The target is a USP domain-containing protein from Blepharisma stoltei.

Target sequence: MELTKNSMFLINKNEAVVCENNHRKELSEPQVFLTIPDNELGIKDWLNQLENDQKLYKGDDNLFCEDCGHRSDSDIVTKSIKAHEILALCNAKSKNSIGNIPNRVSLGQSQYEIFGIISYSEKHYIAYTREEGIWNEYNDQEVRENKSPNPKTSYMLFYRKTYH

Starting binder: MEEEEEFERRFEKFEEELAELFRSAPKRGSNIIAMYIDFLLYSMALALEAYRNGDEEAAVTIADFLEEAQELFDNDDDEELERLIRRFFRRR

In silico complex, binder last:
């Protein structure tokens, strides 16, 4: 079976690399989470830009093109991003605030709704689950109903695909 | 070929384990569950990267490490599981 066939967590990113002589190469890059960037974008805007991302590789950073036989300036254009049942977003830098955490996001023509957050601070994890619009906090044996996660310590965000 | 299919099978098993943790979290204390989820997610990402880059030895090593952690988790050996995970993460 292929890795993506019955996946729950895989995120498939398909890209095209185009050199300055218009040689084209397709790339497929599977991932299990997306890393939230350290910038001013909100999560919704970031995901939209990621689906339309284009990266230039030029000058000293240009890429070798096998069809040209030498290094060439290149564009890498995102063709599509598809997630499966669960979309995981992670803040790899623990000191960065995630900011406003949306309850719903879109990726690859699918809609997702947040259902879980893991917070990490001072070497300690706290889990949050969202059920029927209400957050419950799980701090070891202490369970607090109607207690929302703190964006400053939120580390992993888990969204589940919704079906309309 | 055969190693590729074996890695894919092990990876799918790790995905199922991760999904099950979300269904069982309220029963076993949030810190160890959250720590295990963090470990699974990060280790699966590393294994997938090694696999994609053709580094089969690294991918198998990470998968073996994941299976050791899974055994400890399944046996409710939270103290050894925590030691294993913290050793793996050293920087945390």
């Amino acid at each position: 079976m292929e890795l993506t066939k019955n996946s729950m967590f895989l995120i498939n990113k398909n890209e095209a690399v185009v050199c300055e002589n218009n040689h084209r190469k397709e790339l497929s890059e599977p991932q299990v989470f997306l890393t939230i960037p350290d910038n001013e974008l909100g999560i919704k805007d970031w995901l939209n830009q990621l689906e339309n991302d284009q990266k230039l590789y030029k000058g000293d950073d240009n890429l070798f093109c096998e069809d040209c036989g030498h290094r060439s300036d290149s564009d890498i254009v995102t063709k599509s991003i598809k997630a499966h049942e669960i979309l995981a977003l992670c803040n790899a830098k623990s000191k960065n605030s995630i900011g406003n955490i949306p309850n719903r996001v879109s990726l690859g023509q699918s809609q997702y709704e947040i259902f879980g957050i893991i917070s990490y601070s001072e070497k300690h994890y706290i889990a949050y689950t969202r059920e029927e619009g209400i957050w419950n906090e799980y701090n070891d044996q202490e369970v607090r109903e109607n207690k929302s996660p703190n964006p400053k310590t939120s580390y992993m965000l888990f969204y589940r695909k919704t079906y309309h | 070929m055969e190693e590729e299919e074996e890695f894919e099978r092990r990876f799918e098993k790790f995905e199922e384990e991760l999904a099950e943790l979300f269904r069982s979290a309220p029963k076993r204390g949030s810190n160890i569950i959250a720590m295990y989820i963090d470990f699974l997610l990060y280790s699966m990402a590393l294994a997938l990267e090694a696999y994609r880059n053709g580094d089969e030895e690294a991918a198998v090593t990470i998968a073996d490490f994941l299976e050791e952690a899974q055994e400890l988790f399944d046996n409710d050996d939270d103290e050894e599981l925590e030691r294993l995970i913290r050793r793996f993460f050293r920087r945390r």

All structures and binding outcomes here are computed, and none has been tested by experiment.

## Mutant 1

With Ala34 to Met and Ala45 to Ser, both in binder helix 2, predicted binding gets better. Met34 keeps alanine's contacts with target Ile118 and Tyr125 and also reaches Ala127, while position 45 stays against target Phe33. Fuller hydrophobic contact is a plausible cause, though neither change is tested alone. This mutant becomes the template.

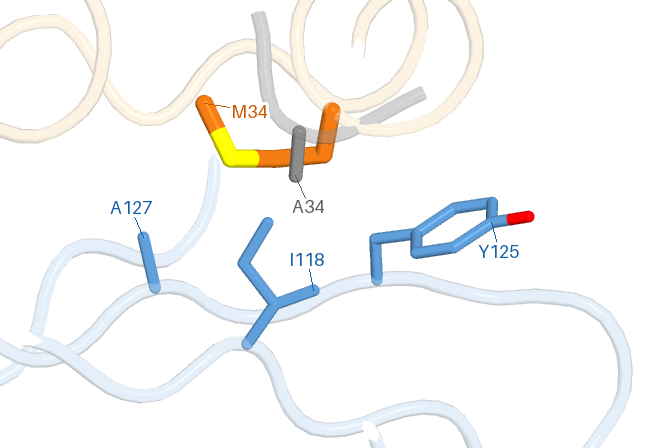
Ala34 to Met beside target Ile118, Tyr125 and Ala127, with the old side chain gray, the new orange and target residues blue. Only one of the repeated predictions is pictured each time, with dashes for its possible hydrogen bonds; the text goes by what most predictions agree on, which may be fewer bonds.

## Mutant 2

The predicted effect of Glu15 to Val, in helix 1, is strongly unfavorable. Glutamate hydrogen-bonds to target Ser7 and the backbone of Met8 and Phe9. Valine merely touches Ser7 and has no polar tip, so it probably removes an anchor. The template stays.

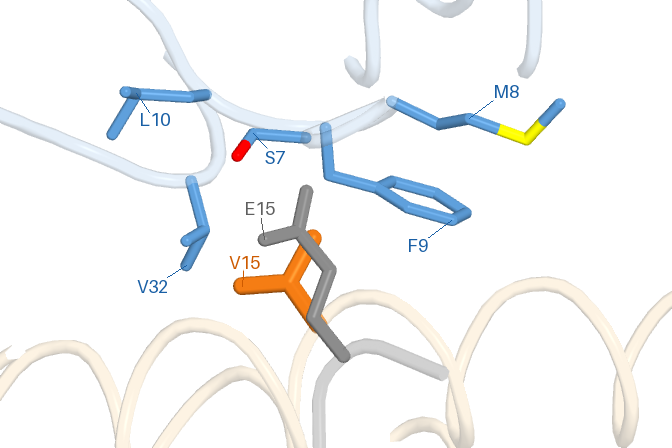
Glu15 to Val beside target Ser7, Met8 and Phe9.

## Mutant 3

The binder bearing Asp38 to Ile, in helix 2, is predicted to stick far less well than the template. Aspartate hydrogen-bonds to target Tyr125 and Tyr155. Isoleucine still touches both and adds Ile118, but extra nonpolar contact apparently cannot replace those bonds. The change is dropped.

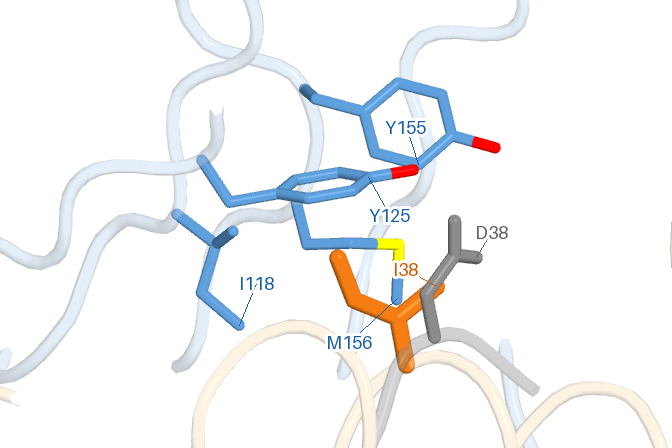
Asp38 to Ile among target Ile118, Tyr125, Tyr155 and Met156.

## Mutant 4

Given Glu8 to Met and Leu18 to Lys, both in helix 1, the model expects greatly diminished binding. Position 8 shifts from target Leu3 to Leu10, and position 18 loses its hold on target Phe9. A charged lysine may suit that nonpolar ring poorly, although either change could be responsible. Neither is kept.

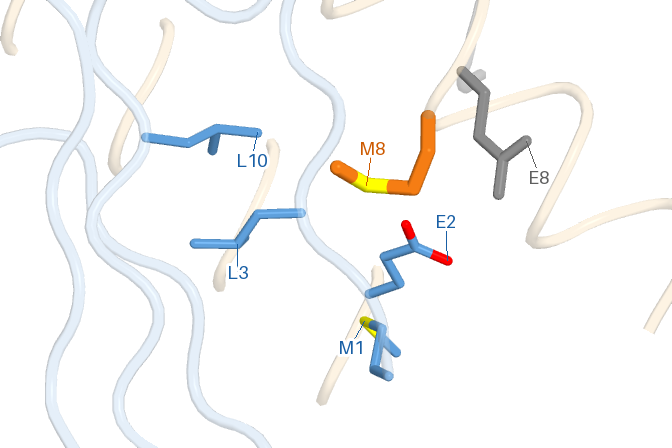
Glu8 to Met near target Leu3 and Leu10.

## Mutant 5

When it comes to Leu48 to Phe and Tyr51 to Trp in helix 2, plus Arg92 to Lys at the C-terminus, predicted binding gets much worse. Position 48 retains target Pro30 but loses Gln31, and position 51 leaves target Met1. Neither residue at 92 makes steady contact. The larger rings may fit poorly, and the template stands.

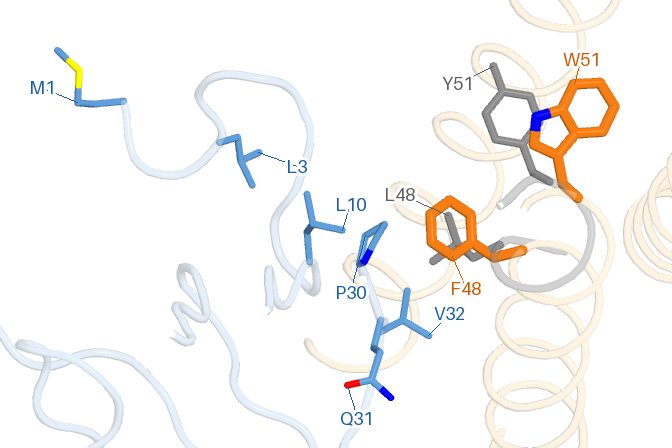
Leu48 to Phe and Tyr51 to Trp near target Met1, Pro30 and Gln31.

## Mutant 6

Phe7 to Arg, in helix 1, has a strongly unfavorable predicted effect. Phenylalanine only grazes target Leu3, yet the mutant cannot be placed on the target with confidence. So light a contact does not explain the result. Phe7 stays.

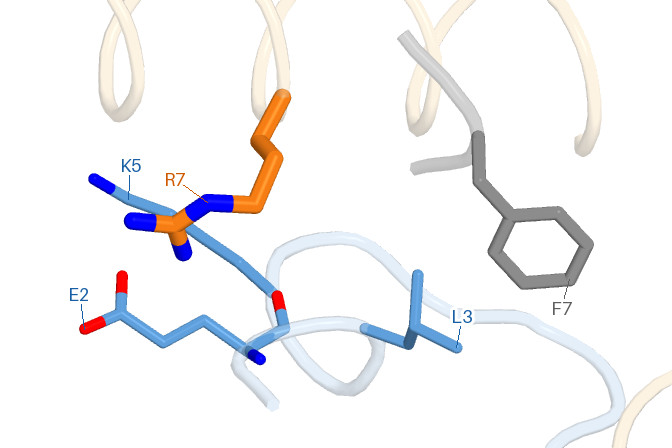
Phe7 to Arg, overlaid on the template's pose, near target Glu2, Leu3 and Lys5.

## Mutant 7

A binder carrying Asn31 to Asp in helix 2 and Phe89 to Val in helix 4 is expected to hold far more weakly, and its placement is uncertain. Asn31 hydrogen-bonds to target His124 and the Tyr125 backbone, whereas Phe89 just brushes Tyr125. Aspartate lacks the amide donor and brings a charge near target Asp140, a possible but unisolated cause. Both changes are discarded.

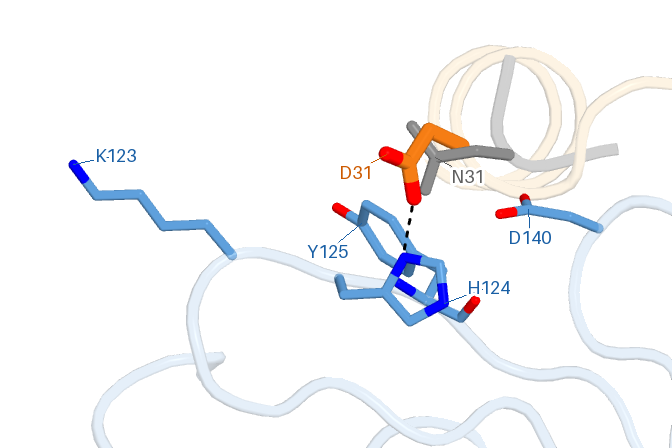
Asn31 to Asp beside target His124, Tyr125 and Asp140.

## Mutant 8

Given Phe22 to Leu in helix 1, Ala25 to Pro in the following loop and Arg86 to Gln in helix 4, the model expects improved binding. Leu22 retains target Phe9, Phe115 and Phe158, giving up Ile86. Pro25 rests on target Thr129 and Tyr138, where alanine had no steady contact, and may also stiffen the loop. Binder position 86 has no lasting contact before or after. All three enter the template, with individual credit unresolved.

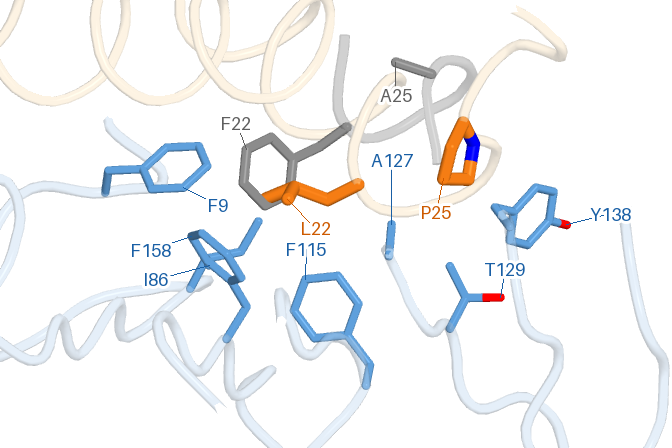
Phe22 to Leu and Ala25 to Pro near target Phe9, Phe115, Thr129, Tyr138 and Phe158.

## Mutant 9

With Glu8 to Asp in helix 1 and Met34 to Arg in helix 2, predicted binding gets worse. Position 8 still meets target Leu3, but position 34 loses target Ile118 and keeps only Tyr125. This suggests that the patch prefers a nonpolar side chain, though Asp8 may contribute. The template is retained.

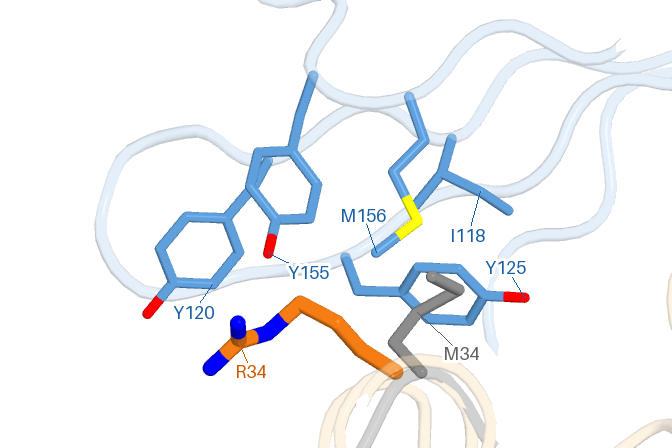
Met34 to Arg near target Ile118 and Tyr125.

## Mutant 10

The computed effect of Glu4 to Phe and Leu22 to Phe, both in helix 1, is unfavorable. Position 4 loses a faint contact with target Met1. Phe22 meets the same three target phenylalanines as leucine, but binder Pro25 leaves target Thr129 and Tyr138. The bulkier ring may displace the loop, although Phe4 clouds that inference. Neither change is adopted.

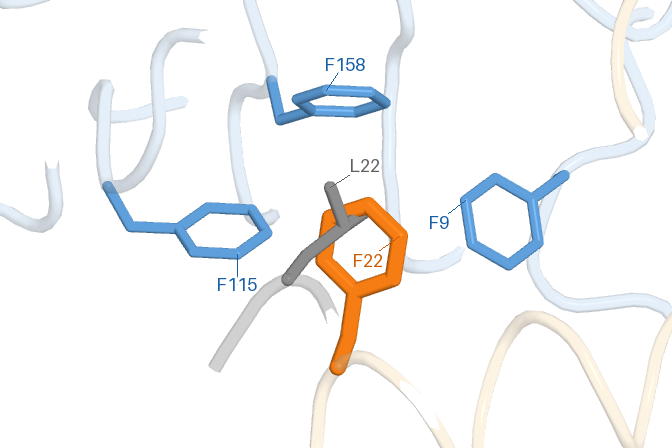
Leu22 to Phe among target Phe9, Phe115 and Phe158.

## Mutant 11

The binder bearing Arg23 to Val in helix 1 and Leu41 to Met in helix 2 is predicted to stick much less well. Position 23 skims target Thr129 either way. Met41 adds target Val32 and Phe33 to leucine's Met156 and Phe158, while binder Ser30 loses a hydrogen bond to target Asp140. The contacts leave the size of the loss unexplained, and the template stays.

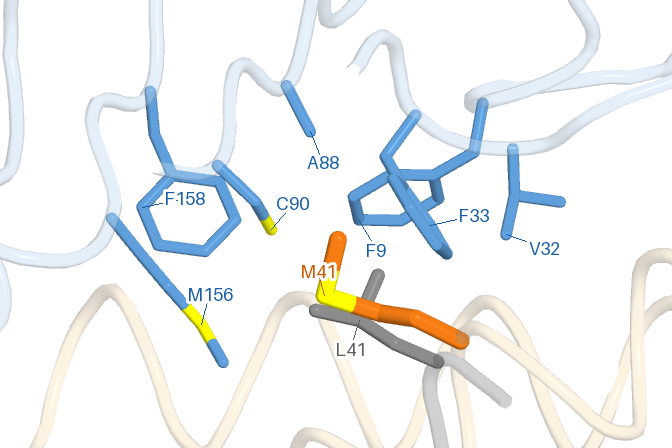
Leu41 to Met among target Val32, Phe33, Met156 and Phe158.

## Mutant 12

Given Gly29 to Ser, in the loop before helix 2, the model expects improved binding. Glycine lightly touches target Asp140, and serine also grazes Gln141. Farther away, binder Leu41 gains target Phe33. Serine may help by restricting the loop's flexibility, since its own contacts are slight. This mutant becomes the template.

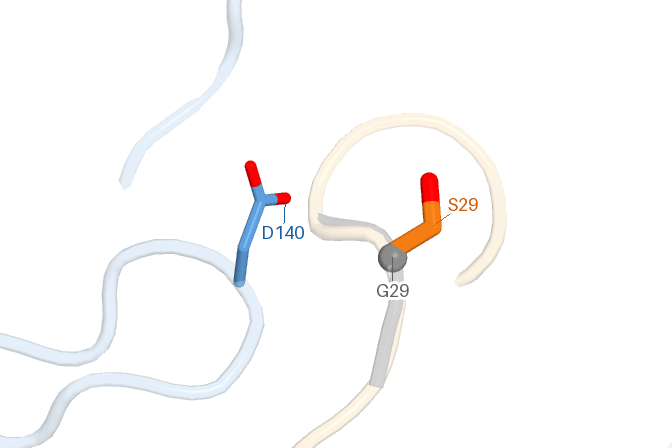
Gly29 to Ser beside target Asp140.

## Mutant 13

With Ala19 to Leu, in helix 1, predicted binding stays about where it was. Leucine keeps the contact with target Met8 and adds Phe115, so there seems to be room but little to gain. Ala19 remains.

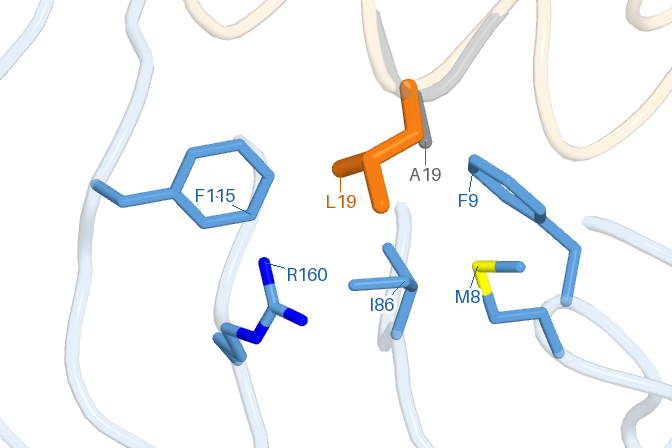
Ala19 to Leu near target Met8 and Phe115.

## Mutant 14

Arg28 to Lys in the loop, with Leu41 to Met and Met44 to Leu in helix 2, is predicted to be strongly unfavorable. Position 28 remains marginal to target Asp140 and Gln141, Met41 has the same partners as leucine, and position 44 largely withdraws from target Val32. Both Met41 mutants fare badly, hinting that branched leucine fits better, though neither isolates it. The template is unchanged.

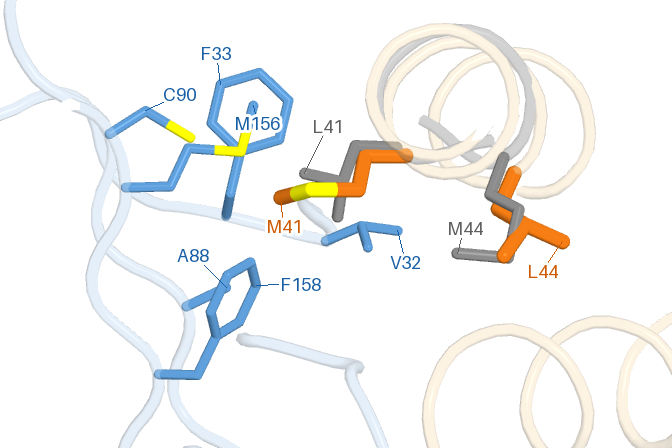
Leu41 to Met and Met44 to Leu near target Val32, Phe33, Met156 and Phe158.

## Mutant 15

A binder with Ser30 to Ala in helix 2 and Glu56 to Ile in helix 3 is expected to hold less well than the template. Alanine keeps a backbone hydrogen bond to target Asp140 but loses the hydroxyl's bonds to Asp140 and the Tyr125 backbone. That is the likelier cause, since position 56 has no steady target contact. Both changes are dropped.

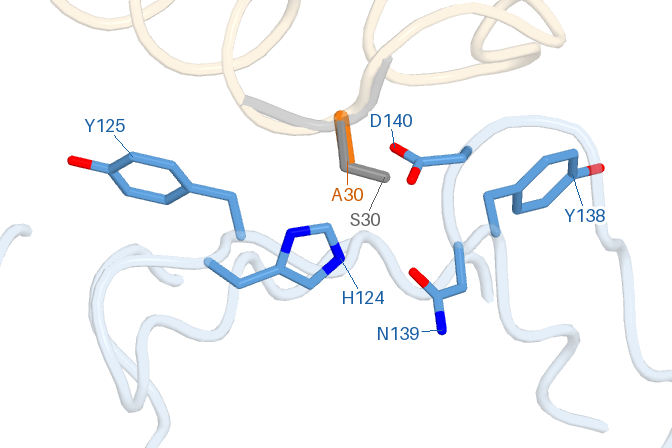
Ser30 to Ala beside target Tyr125 and Asp140.

## What the predictions favor

The best design is mutant 12, carrying Leu22, Pro25, Ser29, Met34, Ser45 and Gln86. Its interface is confidently modelled, and its predicted binding is far better than the starting binder's.

Final binder: MEEEEEFERRFEKFEEELAELLRSPPKRSSNIIMMYIDFLLYSMSLALEAYRNGDEEAAVTIADFLEEAQELFDNDDDEELERLIQRFFRRR

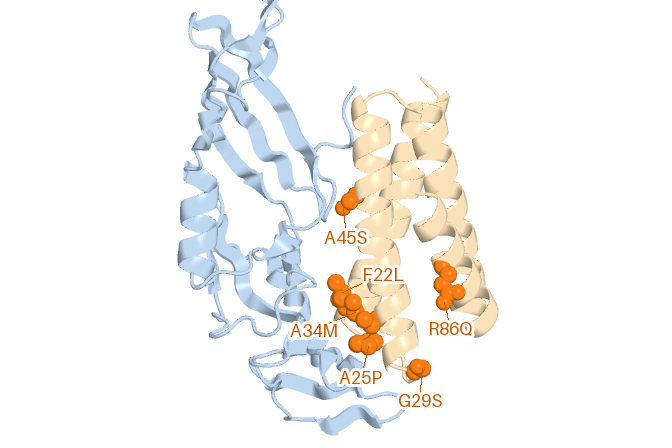
The final complex, with the target pale blue, the binder pale orange and changed side chains as orange spheres.

The predictions favor nonpolar binder side chains of suitable shape: Leu18 and Leu22 against target Phe9, Met34 against target Ile118 and Tyr125, and Leu41 against target Phe33, Met156 and Phe158. In the loop, they favor Ser29, with Pro25 lying on target Tyr138.

Polar anchors matter too. Binder Glu15 bonds to target residues 7 to 9, while binder Ser30 and Asn31 engage the region around target Tyr125 and Asp140. Binder Asp38 is worth keeping, though its hydrogen bonds do not appear in the final model.

The clearest changes to avoid are Val15, Ile38 and Arg7, each tested alone. Combined changes also caution against positive charge at binder positions 18 and 34, methionine at 41 and larger rings at 48 and 51. Extra contacts alone do not ensure better predicted binding.